# Designing a minibinder for a DUF2513 domain-containing protein from Anaerobiospirillum thomasii

Target sequence: MKRDWILIKEMLLALEEDRFSEYLNTIELPNSVAMNCKTKEALERAKYIQAKNIREHIDLLKESHIIVDVKTDTENINFGLRLTMEGHDLLDSIRDKAIWNKVVSMAQEAGVALSWEVIKAAIPKAIQSIL

Starting binder: SKEIEEMKEDLLKKIVMILVIMPDKLSPEVKSLLEEVSELVEKTEDMEILEKINEIKNKIFSGSGSNKEIAELLKEVLKAA

Predicted complex (target, then binder):
């Protein structure tokens, strides 16, 4: 599974804003994918792939301790999930468009793939370069 | 109609989302009933049935019903079709 950092950012934002269940309920297929689906079978396959990709990213974020299950039944706005402190830190690191773009460009210039370790190492330098 | 086809497309996508991303939150009975409802969505031309399914879908996403309540709602819509 390839990590989709745009999807990750959207998911973390939705969790912080207490709208994750709504996010899942309203997410659409990308236009590029939908336009290429010529049959009902292709469209159903694309929907399944999208859902599986979301499930795999939820699992990845849990395994990484970025999100965790909650056992309260007071709200299900977030699908029984919440951000950890590390999840908030990750979101803070990637929410700023200028910082995020700099982190991405620094990884490209270094010839390294984006990983959580690379992102964490690049953020202080990206902040310094913008100040 | 165009309205019916748009509703079907959305419902089928959301039922797939529910089955793939929520398997641990749903009883085996609810999962089985959702698969049956997905087939009904593909076949039906009844907008009232589709609207009832949409209400159940929203209830699942909001977490506002127990698995038992959701199962009964799904059974009712299958019986009405």
């Amino acid at each position: 599974m390839k990590r989709d950092w745009i999807l990750i950012k959207e998911m973390l934002l939705a969790l912080e804003e207490d709208r994750f269940s709504e996010y899942l309920n309203t997410i659409e297929l990308p236009n590029s994918v939908a336009m290429n689906c010529k049959t009902k079978e292709a469209l159903e396959r694309a929907k399944y792939i999208q859902a599986k990709n979301i499930r795999e990213h939820i699992d990845l974020l849990k395994e990484s301790h970025i999100i965790v299950d909650v056992k309260t039944d007071t709200e299900n706005i977030n699908f029984g999930l919440r951000l950890t402190m590390e999840g908030h830190d990750l979101l803070d690191s990637i929410r700023d468009k200028a910082i995020w773009n700099k982190v991405v460009s620094m990884a490209q210039e270094a010839g390294v793939a984006l990983s959580w370790e690379v992102i964490k190492a690049a953020i202080p330098k990206a902040i310094q370069s913008i100040l | 109609s165009k309205e019916i086809e748009e509703m079907k497309e959305d419902l089928l996508k959301k039922i797939v989302m529910i089955l793939v991303i929520m398997p641990d939150k749903l009883s085996p009975e609810v999962k089985s009933l959702l698969e049956e409802v997905s087939e009904l969505v593909e076949k039906t031309e009844d907008m009232e049935i589709l609207e009832k399914i949409n209400e159940i879908k929203n209830k699942i996403f909001s977490g506002s019903g127990s698995n038992k309540e959701i199962a009964e709602l799904l059974k009712e819509v299958l019986k009405a079709a």

All structures and binding effects here are computed predictions, not measurements.

## K14M+I21L

The reference, meaning the best design so far, is initially the starting binder. Its Lys14 hydrogen-bonds to the target's Asn25 backbone, and its Ile21 packs against Leu24, Ile54, Arg55 and Phe79. Where is K14M+I21L predicted to land relative to the reference?

Below it, with no reliable pose. Methionine cannot make lysine's hydrogen bond and leucine branches differently from isoleucine, so either could be responsible.

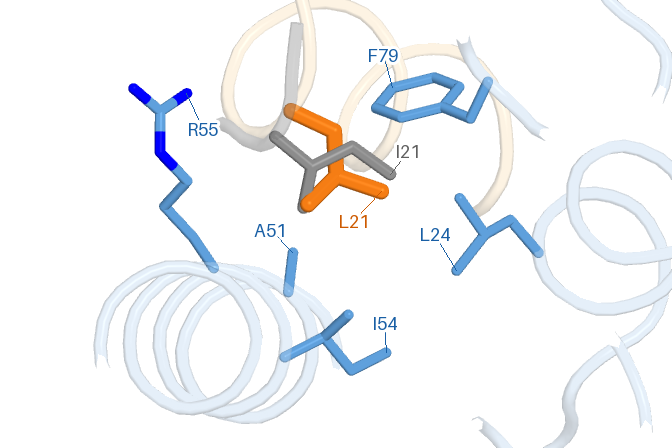
I21L near target Leu24, Ile54 and Phe79, with the old side chain gray, the new one orange and target residues blue. Throughout, dashed lines are the polar contacts of just the one model drawn; some don't hold up in repeat predictions, and the text doesn't count them.

## F61R

Binder Phe61, on helix 3, rests against target Leu24 and Asn25. Would you expect F61R to loosen the binder's hold?

Yes, the predicted hold is far looser, and no convincing complex emerges. A flexible, charged chain is probably a poor substitute for a flat, nonpolar ring beside leucine.

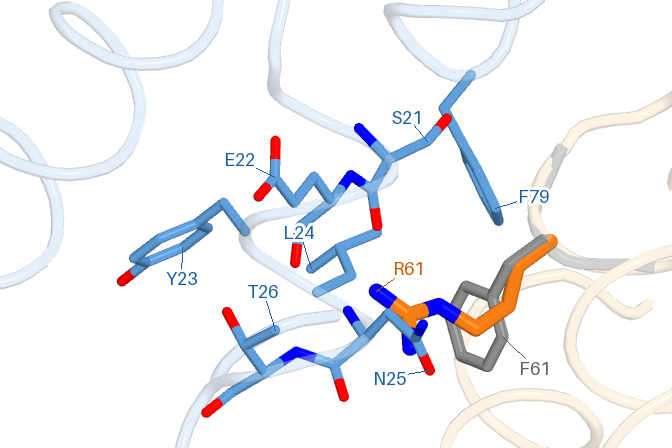
F61R, overlaid on the reference's pose, near target Leu24, Asn25 and Phe79.

## F61W

Tryptophan now replaces the same ring beside target Leu24 and Asn25. True or false: F61W is predicted to favor binding.

False; it strongly disfavors predicted binding, leaving the pose uncertain. Being aromatic is apparently not enough, and the larger ring may not fit.

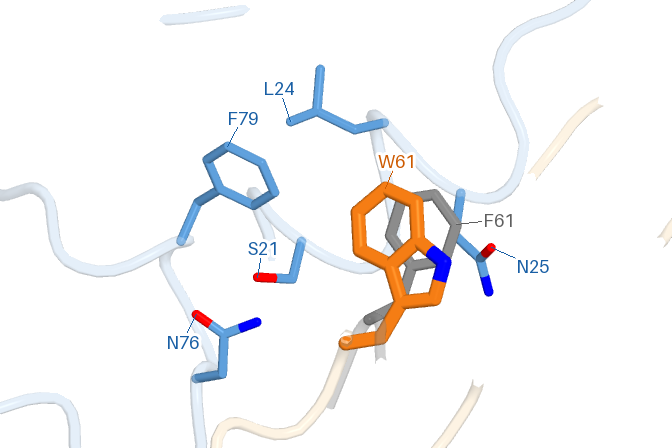
F61W near target Ser21, Leu24, Asn25 and Phe79.

## F61H+G63L

Binder Phe61 contacts target Leu24 and Asn25, while Gly63, in the following loop, grazes Asn76. Where does F61H+G63L land in the predictions?

Far below the reference, without a dependable pose. Histidine is more polar than phenylalanine, and leucine may restrict the loop; their effects cannot be separated.

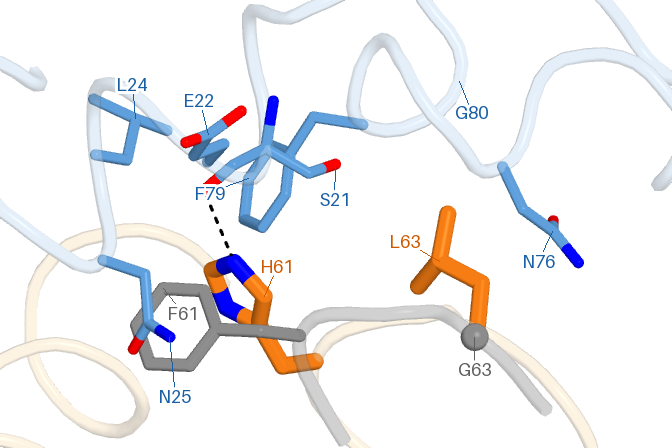
F61H+G63L near target Leu24, Asn25, Asn76 and Phe79.

## K13I+K14E

On helix 1, binder Lys13 hydrogen-bonds to target Gln50 and the Ile27 backbone, and lies against Glu28 and Lys47. Lys14 bonds to the Asn25 backbone. Would you expect K13I+K14E to loosen the hold?

Yes, the modelled hold weakens greatly and the placement becomes unclear. Neither new side chain can ordinarily donate a hydrogen bond to a backbone carbonyl, a likely cost.

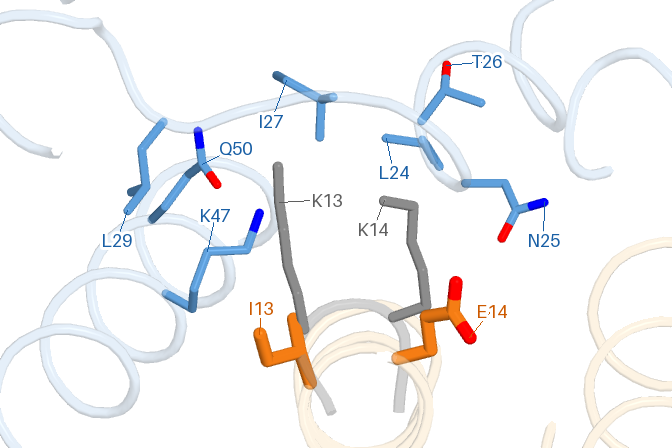
K13I+K14E near target Asn25, Ile27, Lys47 and Gln50.

## K14L+K25L

Binder Lys14 and the loop residue Lys25 hydrogen-bond to the backbones of target Asn25 and Phe79, respectively. True or false: K14L+K25L is predicted to favor binding.

False; computed binding suffers, and no firm pose is found. Leucine can supply neither bond, though which loss matters more is unclear.

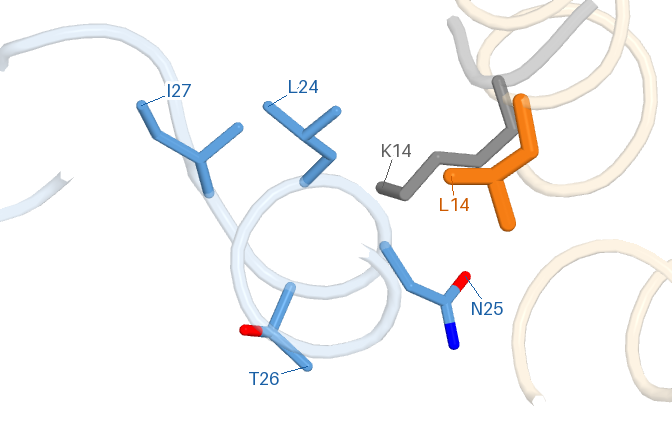
K14L near target Leu24, Asn25 and Ile27.

## K25V+F61N

Binder Lys25 touches and bonds to target Phe79, and Phe61 covers Leu24 and Asn25. Where is K25V+F61N predicted to land?

Far below the reference, with no trustworthy pose. Losing the ring could suffice, given the earlier single mutants, but valine may contribute.

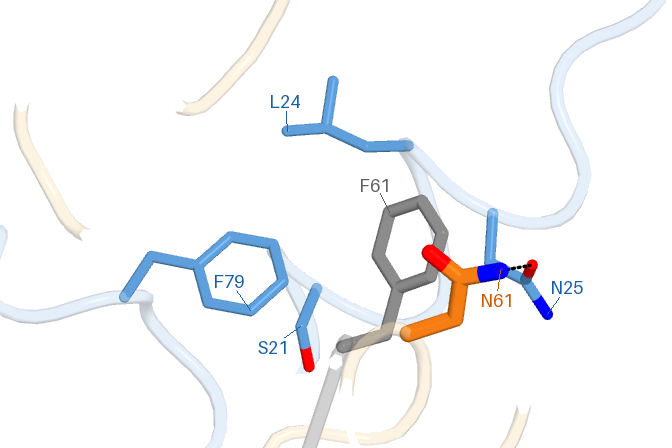
F61N near target Leu24, Asn25 and Phe79.

## K13R

Binder Lys13 reaches target Ile27, Glu28, Lys47 and Gln50. Would you expect K13R to loosen the hold?

No, the predicted hold is much tighter, and this mutant becomes the reference. Arg13 keeps the Ile27 backbone bond and the packing on Glu28 and Lys47, adds Leu29, and drops the Gln50 bond. Its broad guanidinium group may suit this target loop. Binder Glu9 and Val16 also lose contacts, however, so the size of the gain is not well explained.

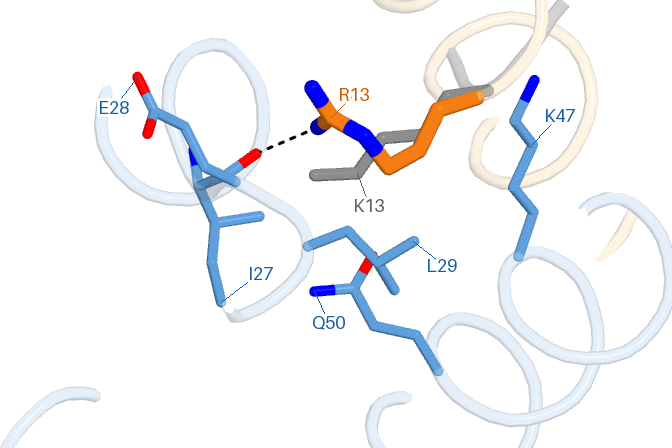
K13R near target Ile27, Glu28, Leu29 and Lys47.

## I21V

In the new reference, binder Ile21 nestles against target Ile54 and Phe79. True or false: I21V is predicted to favor binding.

False; predicted binding declines. Val21 touches Ala51 and Ile54 and bonds through its backbone to Arg55, but misses Phe79. Binder Asp24 gains a salt bridge to Arg55, while Lys14 and Met17 lose target Ile27. Valine is probably too short to span this hydrophobic patch.

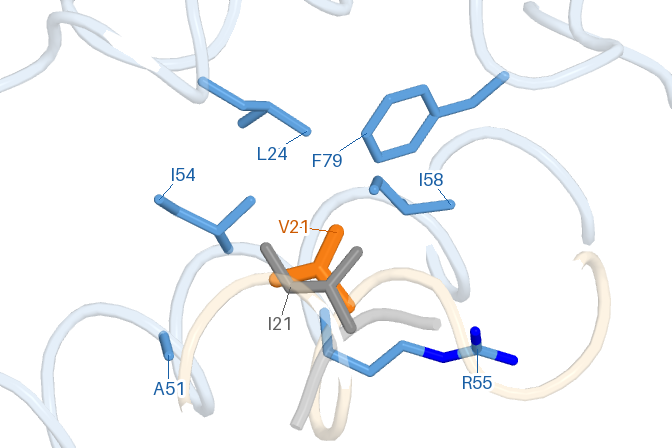
I21V near target Ala51, Ile54, Arg55 and Phe79.

## D10H+S66T

Neither Asp10, on binder helix 1, nor Ser66, in a loop, touches the target consistently. Where is D10H+S66T predicted to land?

Above the reference, which it replaces. His10 brushes target Asn25, Thr66 packs against Glu75, and binder Met22 and Leu26 pick up Ile77. Threonine's extra methyl group may help seat the loop, but neither mutation is tested alone.

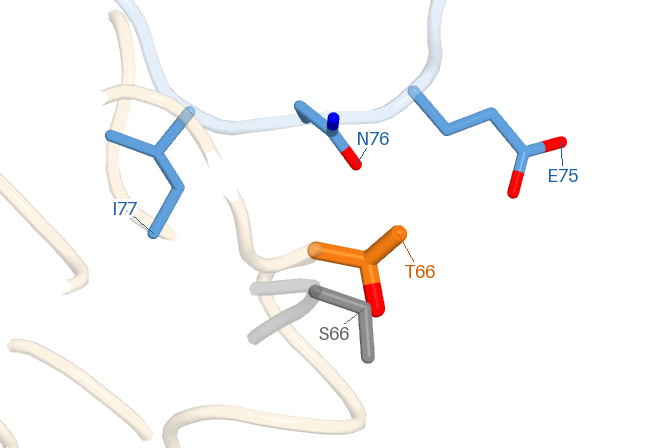
S66T near target Glu75, Asn76 and Ile77.

## G65A

Binder Gly65 makes a backbone-to-backbone hydrogen bond with target Ile77. Would you expect G65A to loosen the hold?

No, the predicted hold is essentially unchanged, and the reference keeps glycine. Ala65 makes the same bond, which needs no side chain, and its methyl group seems to be tolerated.

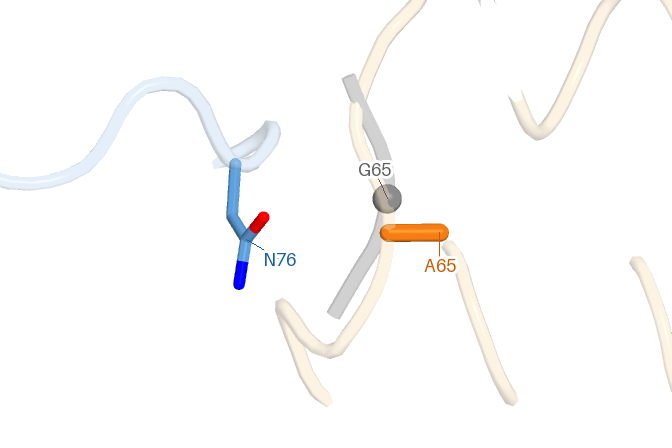
G65A near target Asn76.

## H10D+M22F

Binder His10 only skims target Asn25, while Met22 lies along Ile77, Asn78 and Phe79. True or false: H10D+M22F is predicted to favor binding.

False; computed binding is about the same, so neither mutation is kept. Asp10 has no stable contact, and Phe22 retains target Phe79 while trading Ile77 and Asn78 for Leu24. One hydrophobic arrangement may simply replace another.

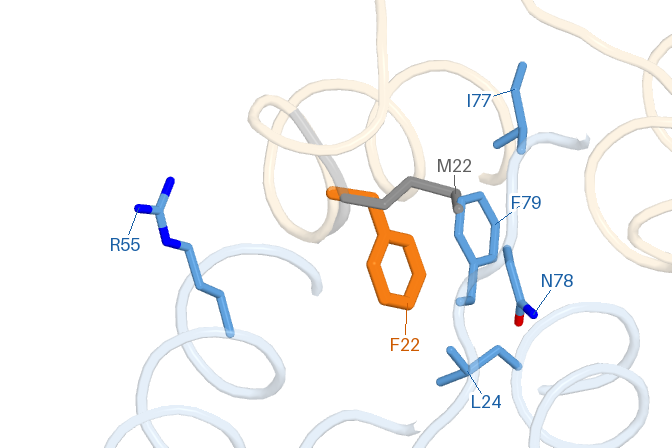
M22F near target Leu24, Ile77 and Phe79.

## K14L+K25R

Binder Lys14 now hydrogen-bonds to the backbones of target Leu24, Asn25 and Ile27. Binder Lys25 lightly touches Asp69 and the Ile77–Phe79 stretch. Where is K14L+K25R predicted to land?

Far below the reference. Leu14 still packs against target Asn25 but makes none of those bonds, and binder Met17 slips off Leu24 and Ile27. Arg25 forms a salt bridge with Asp69 yet approaches the like-charged Lys62. The lost bonds are a plausible cause, though not an isolated one.

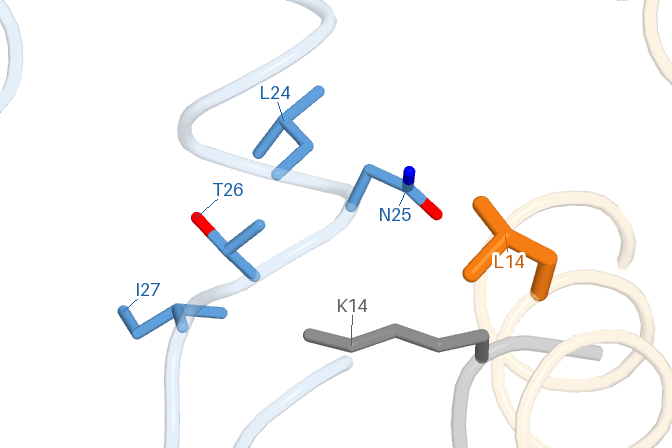
K14L near target Leu24, Asn25 and Ile27.

## K14Q+F61R

Binder Lys14 grips the target backbone at Leu24, Asn25 and Ile27. Phe61 packs against Leu24, Asn25 and Phe79, and bonds through its backbone to Ser21. Would you expect K14Q+F61R to loosen the hold?

Yes, the predicted loss is large. Gln14 reaches only Asn25, and Arg61 exchanges the ring's contacts for a hydrogen bond to that same residue. F61R already fared badly alone, so glutamine's share is uncertain.

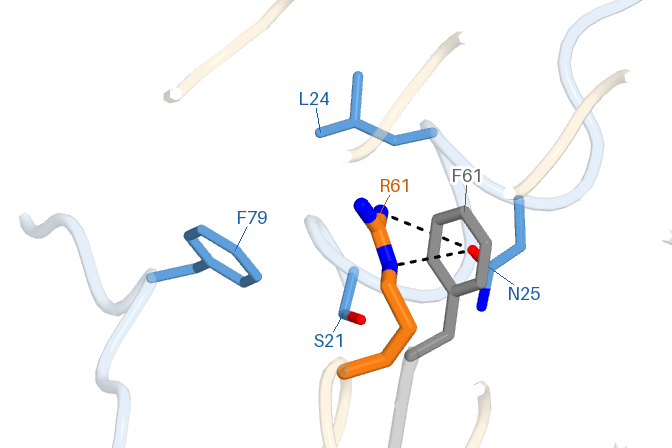
F61R near target Ser21, Leu24, Asn25 and Phe79.

## M17N+I21V

Binder Met17 lies against target Leu24 and Ile27. Ile21 contacts Ile54 and Phe79, with a backbone bond to Arg55. True or false: M17N+I21V is predicted to favor binding.

False; predicted binding drops sharply, and the pose is unresolved. Both side chains shrink and one turns polar, probably leaving the hydrophobic center underfilled.

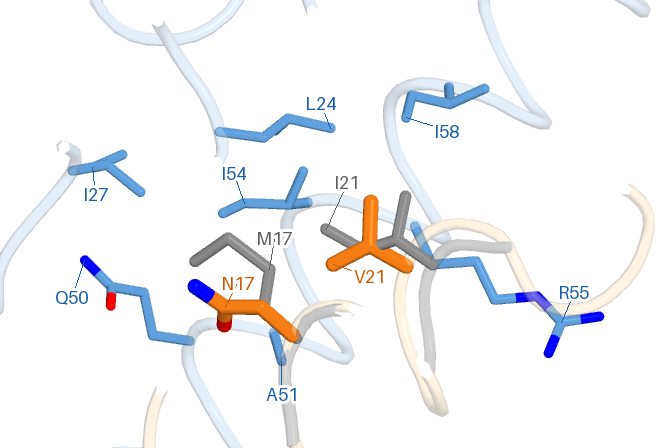
M17N+I21V near target Leu24, Ile27 and Ile54.

## M17K

This time Met17, the binder's contact with target Leu24 and Ile27, changes alone. Where is M17K predicted to land?

Below the reference. Lys17 hydrogen-bonds to the backbones of Leu24, Asn25 and Ile27, while binder Lys14 loses its bonds to Leu24 and Ile27. The lysines seem to compete for the same partners, so nonpolar packing is given up for little return.

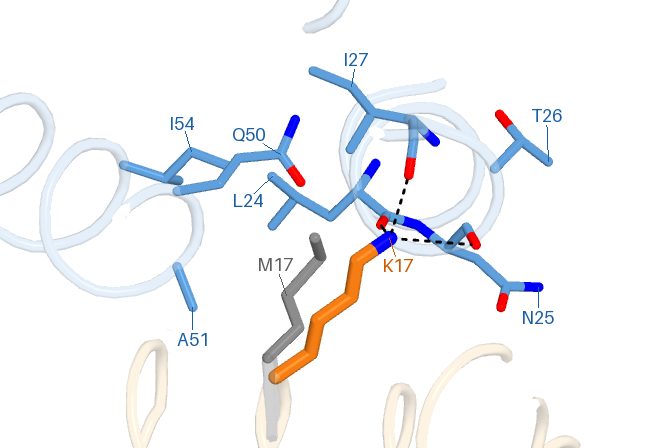
M17K near target Leu24, Asn25 and Ile27.

## V20W+I21L

Binder Val20 sits against Tyr48 and Ala51 on a target helix, and Ile21 meets Ile54, Arg55 and Phe79. Would you expect V20W+I21L to loosen the hold?

Yes, the modelled hold is far weaker, with no credible pose. Tryptophan may be too bulky against the helix, although leucine could also disturb the fit.

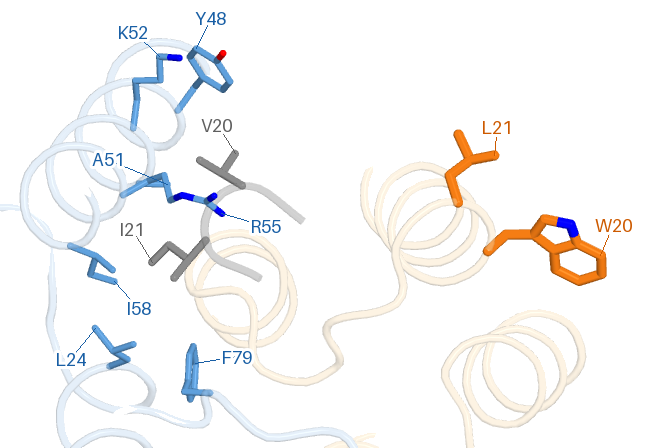
V20W+I21L, overlaid on the reference's pose, near target Tyr48, Ala51 and Phe79.

## R13H

In the current reference, binder Arg13 packs only against target Lys47. True or false: R13H is predicted to favor binding.

True, and this mutant becomes the reference. His13 lies against Glu28 and Lys47 and hydrogen-bonds to Gln50. Binder Glu9 and Leu12 gain packing on Leu43 and Glu44, respectively, though Glu9 also nears the like-charged Glu44. A compact polar ring may let helix 1 settle more closely.

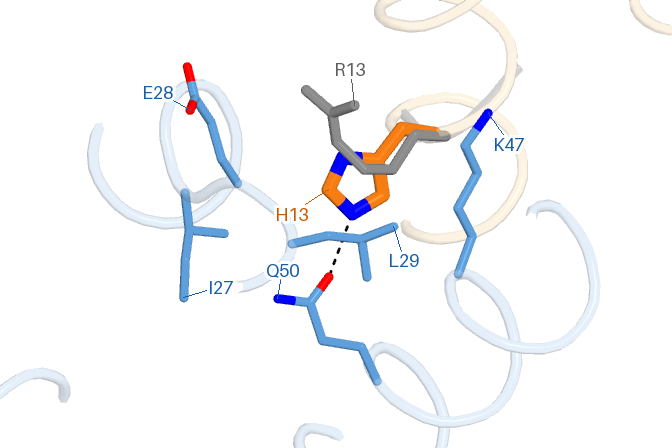
R13H near target Glu28, Lys47 and Gln50.

## H10I

Binder His10 makes only glancing contact with target Asn25. Where is H10I predicted to land?

On par with the reference, so histidine stays. Ile10 has no lasting contact, although binder Asp24 gains a salt bridge to target Arg55. Position 10 appears peripheral, hinting that Thr66 mattered more in D10H+S66T.

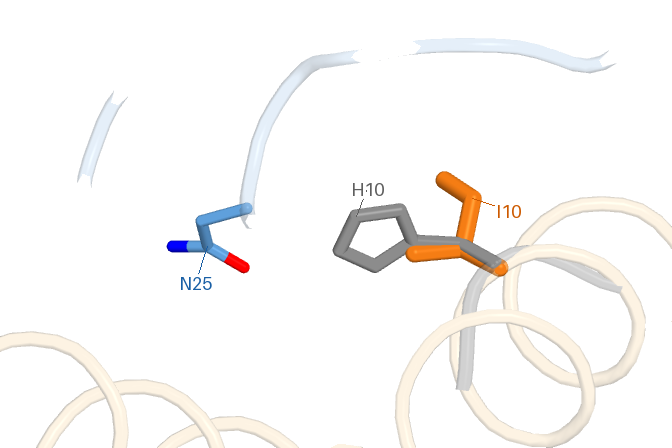
H10I near target Asn25.

## What this target wants from a binder

The best design carries D10H+K13H+S66T. It has a confidently modelled interface and is predicted to bind far better than the starting binder.

Final binder: SKEIEEMKEHLLHKIVMILVIMPDKLSPEVKSLLEEVSELVEKTEDMEILEKINEIKNKIFSGSGTNKEIAELLKEVLKAA

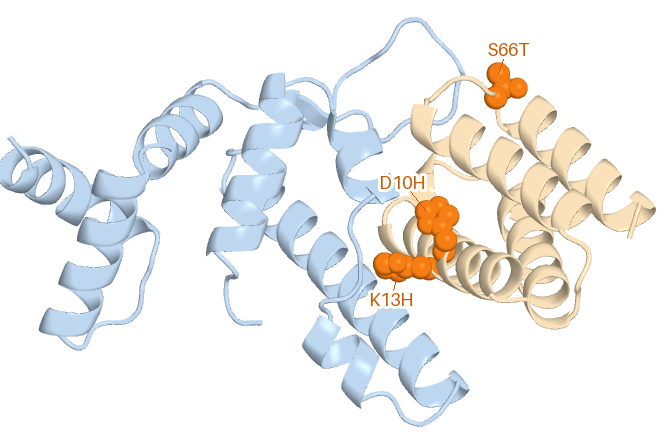
The final complex, with the target pale blue, the binder pale orange and side chains that differ from the start as orange spheres.

The predictions favor a closely fitted hydrophobic center, with binder Met17, Ile21 and Phe61 covering target Leu24, Ile27, Ile54 and Phe79. Single mutants argue against lysine at 17, the shorter valine at 21, and arginine or tryptophan at 61. A small side chain at binder position 20 seems to suit target Tyr48 and Ala51, though that evidence comes from a double mutant.

Beside this center, the predictions favor hydrogen-bonding side chains. Binder Lys14 engages the target backbone at Leu24, Asn25 and Ile27, and every mutant replacing it fares worse, always alongside another mutation. At binder position 13, facing target Glu28, Lys47 and Gln50, arginine improves on lysine, and histidine later improves on arginine.

At the edge, binder Met22, Gly65 and Thr66 engage the target loop from Glu75 to Phe79. Positions 10 and 65, and perhaps 22, tolerate the changes tried. Above all, the predictions disfavor trading central packing or Lys14's backbone bonds for new polar contacts.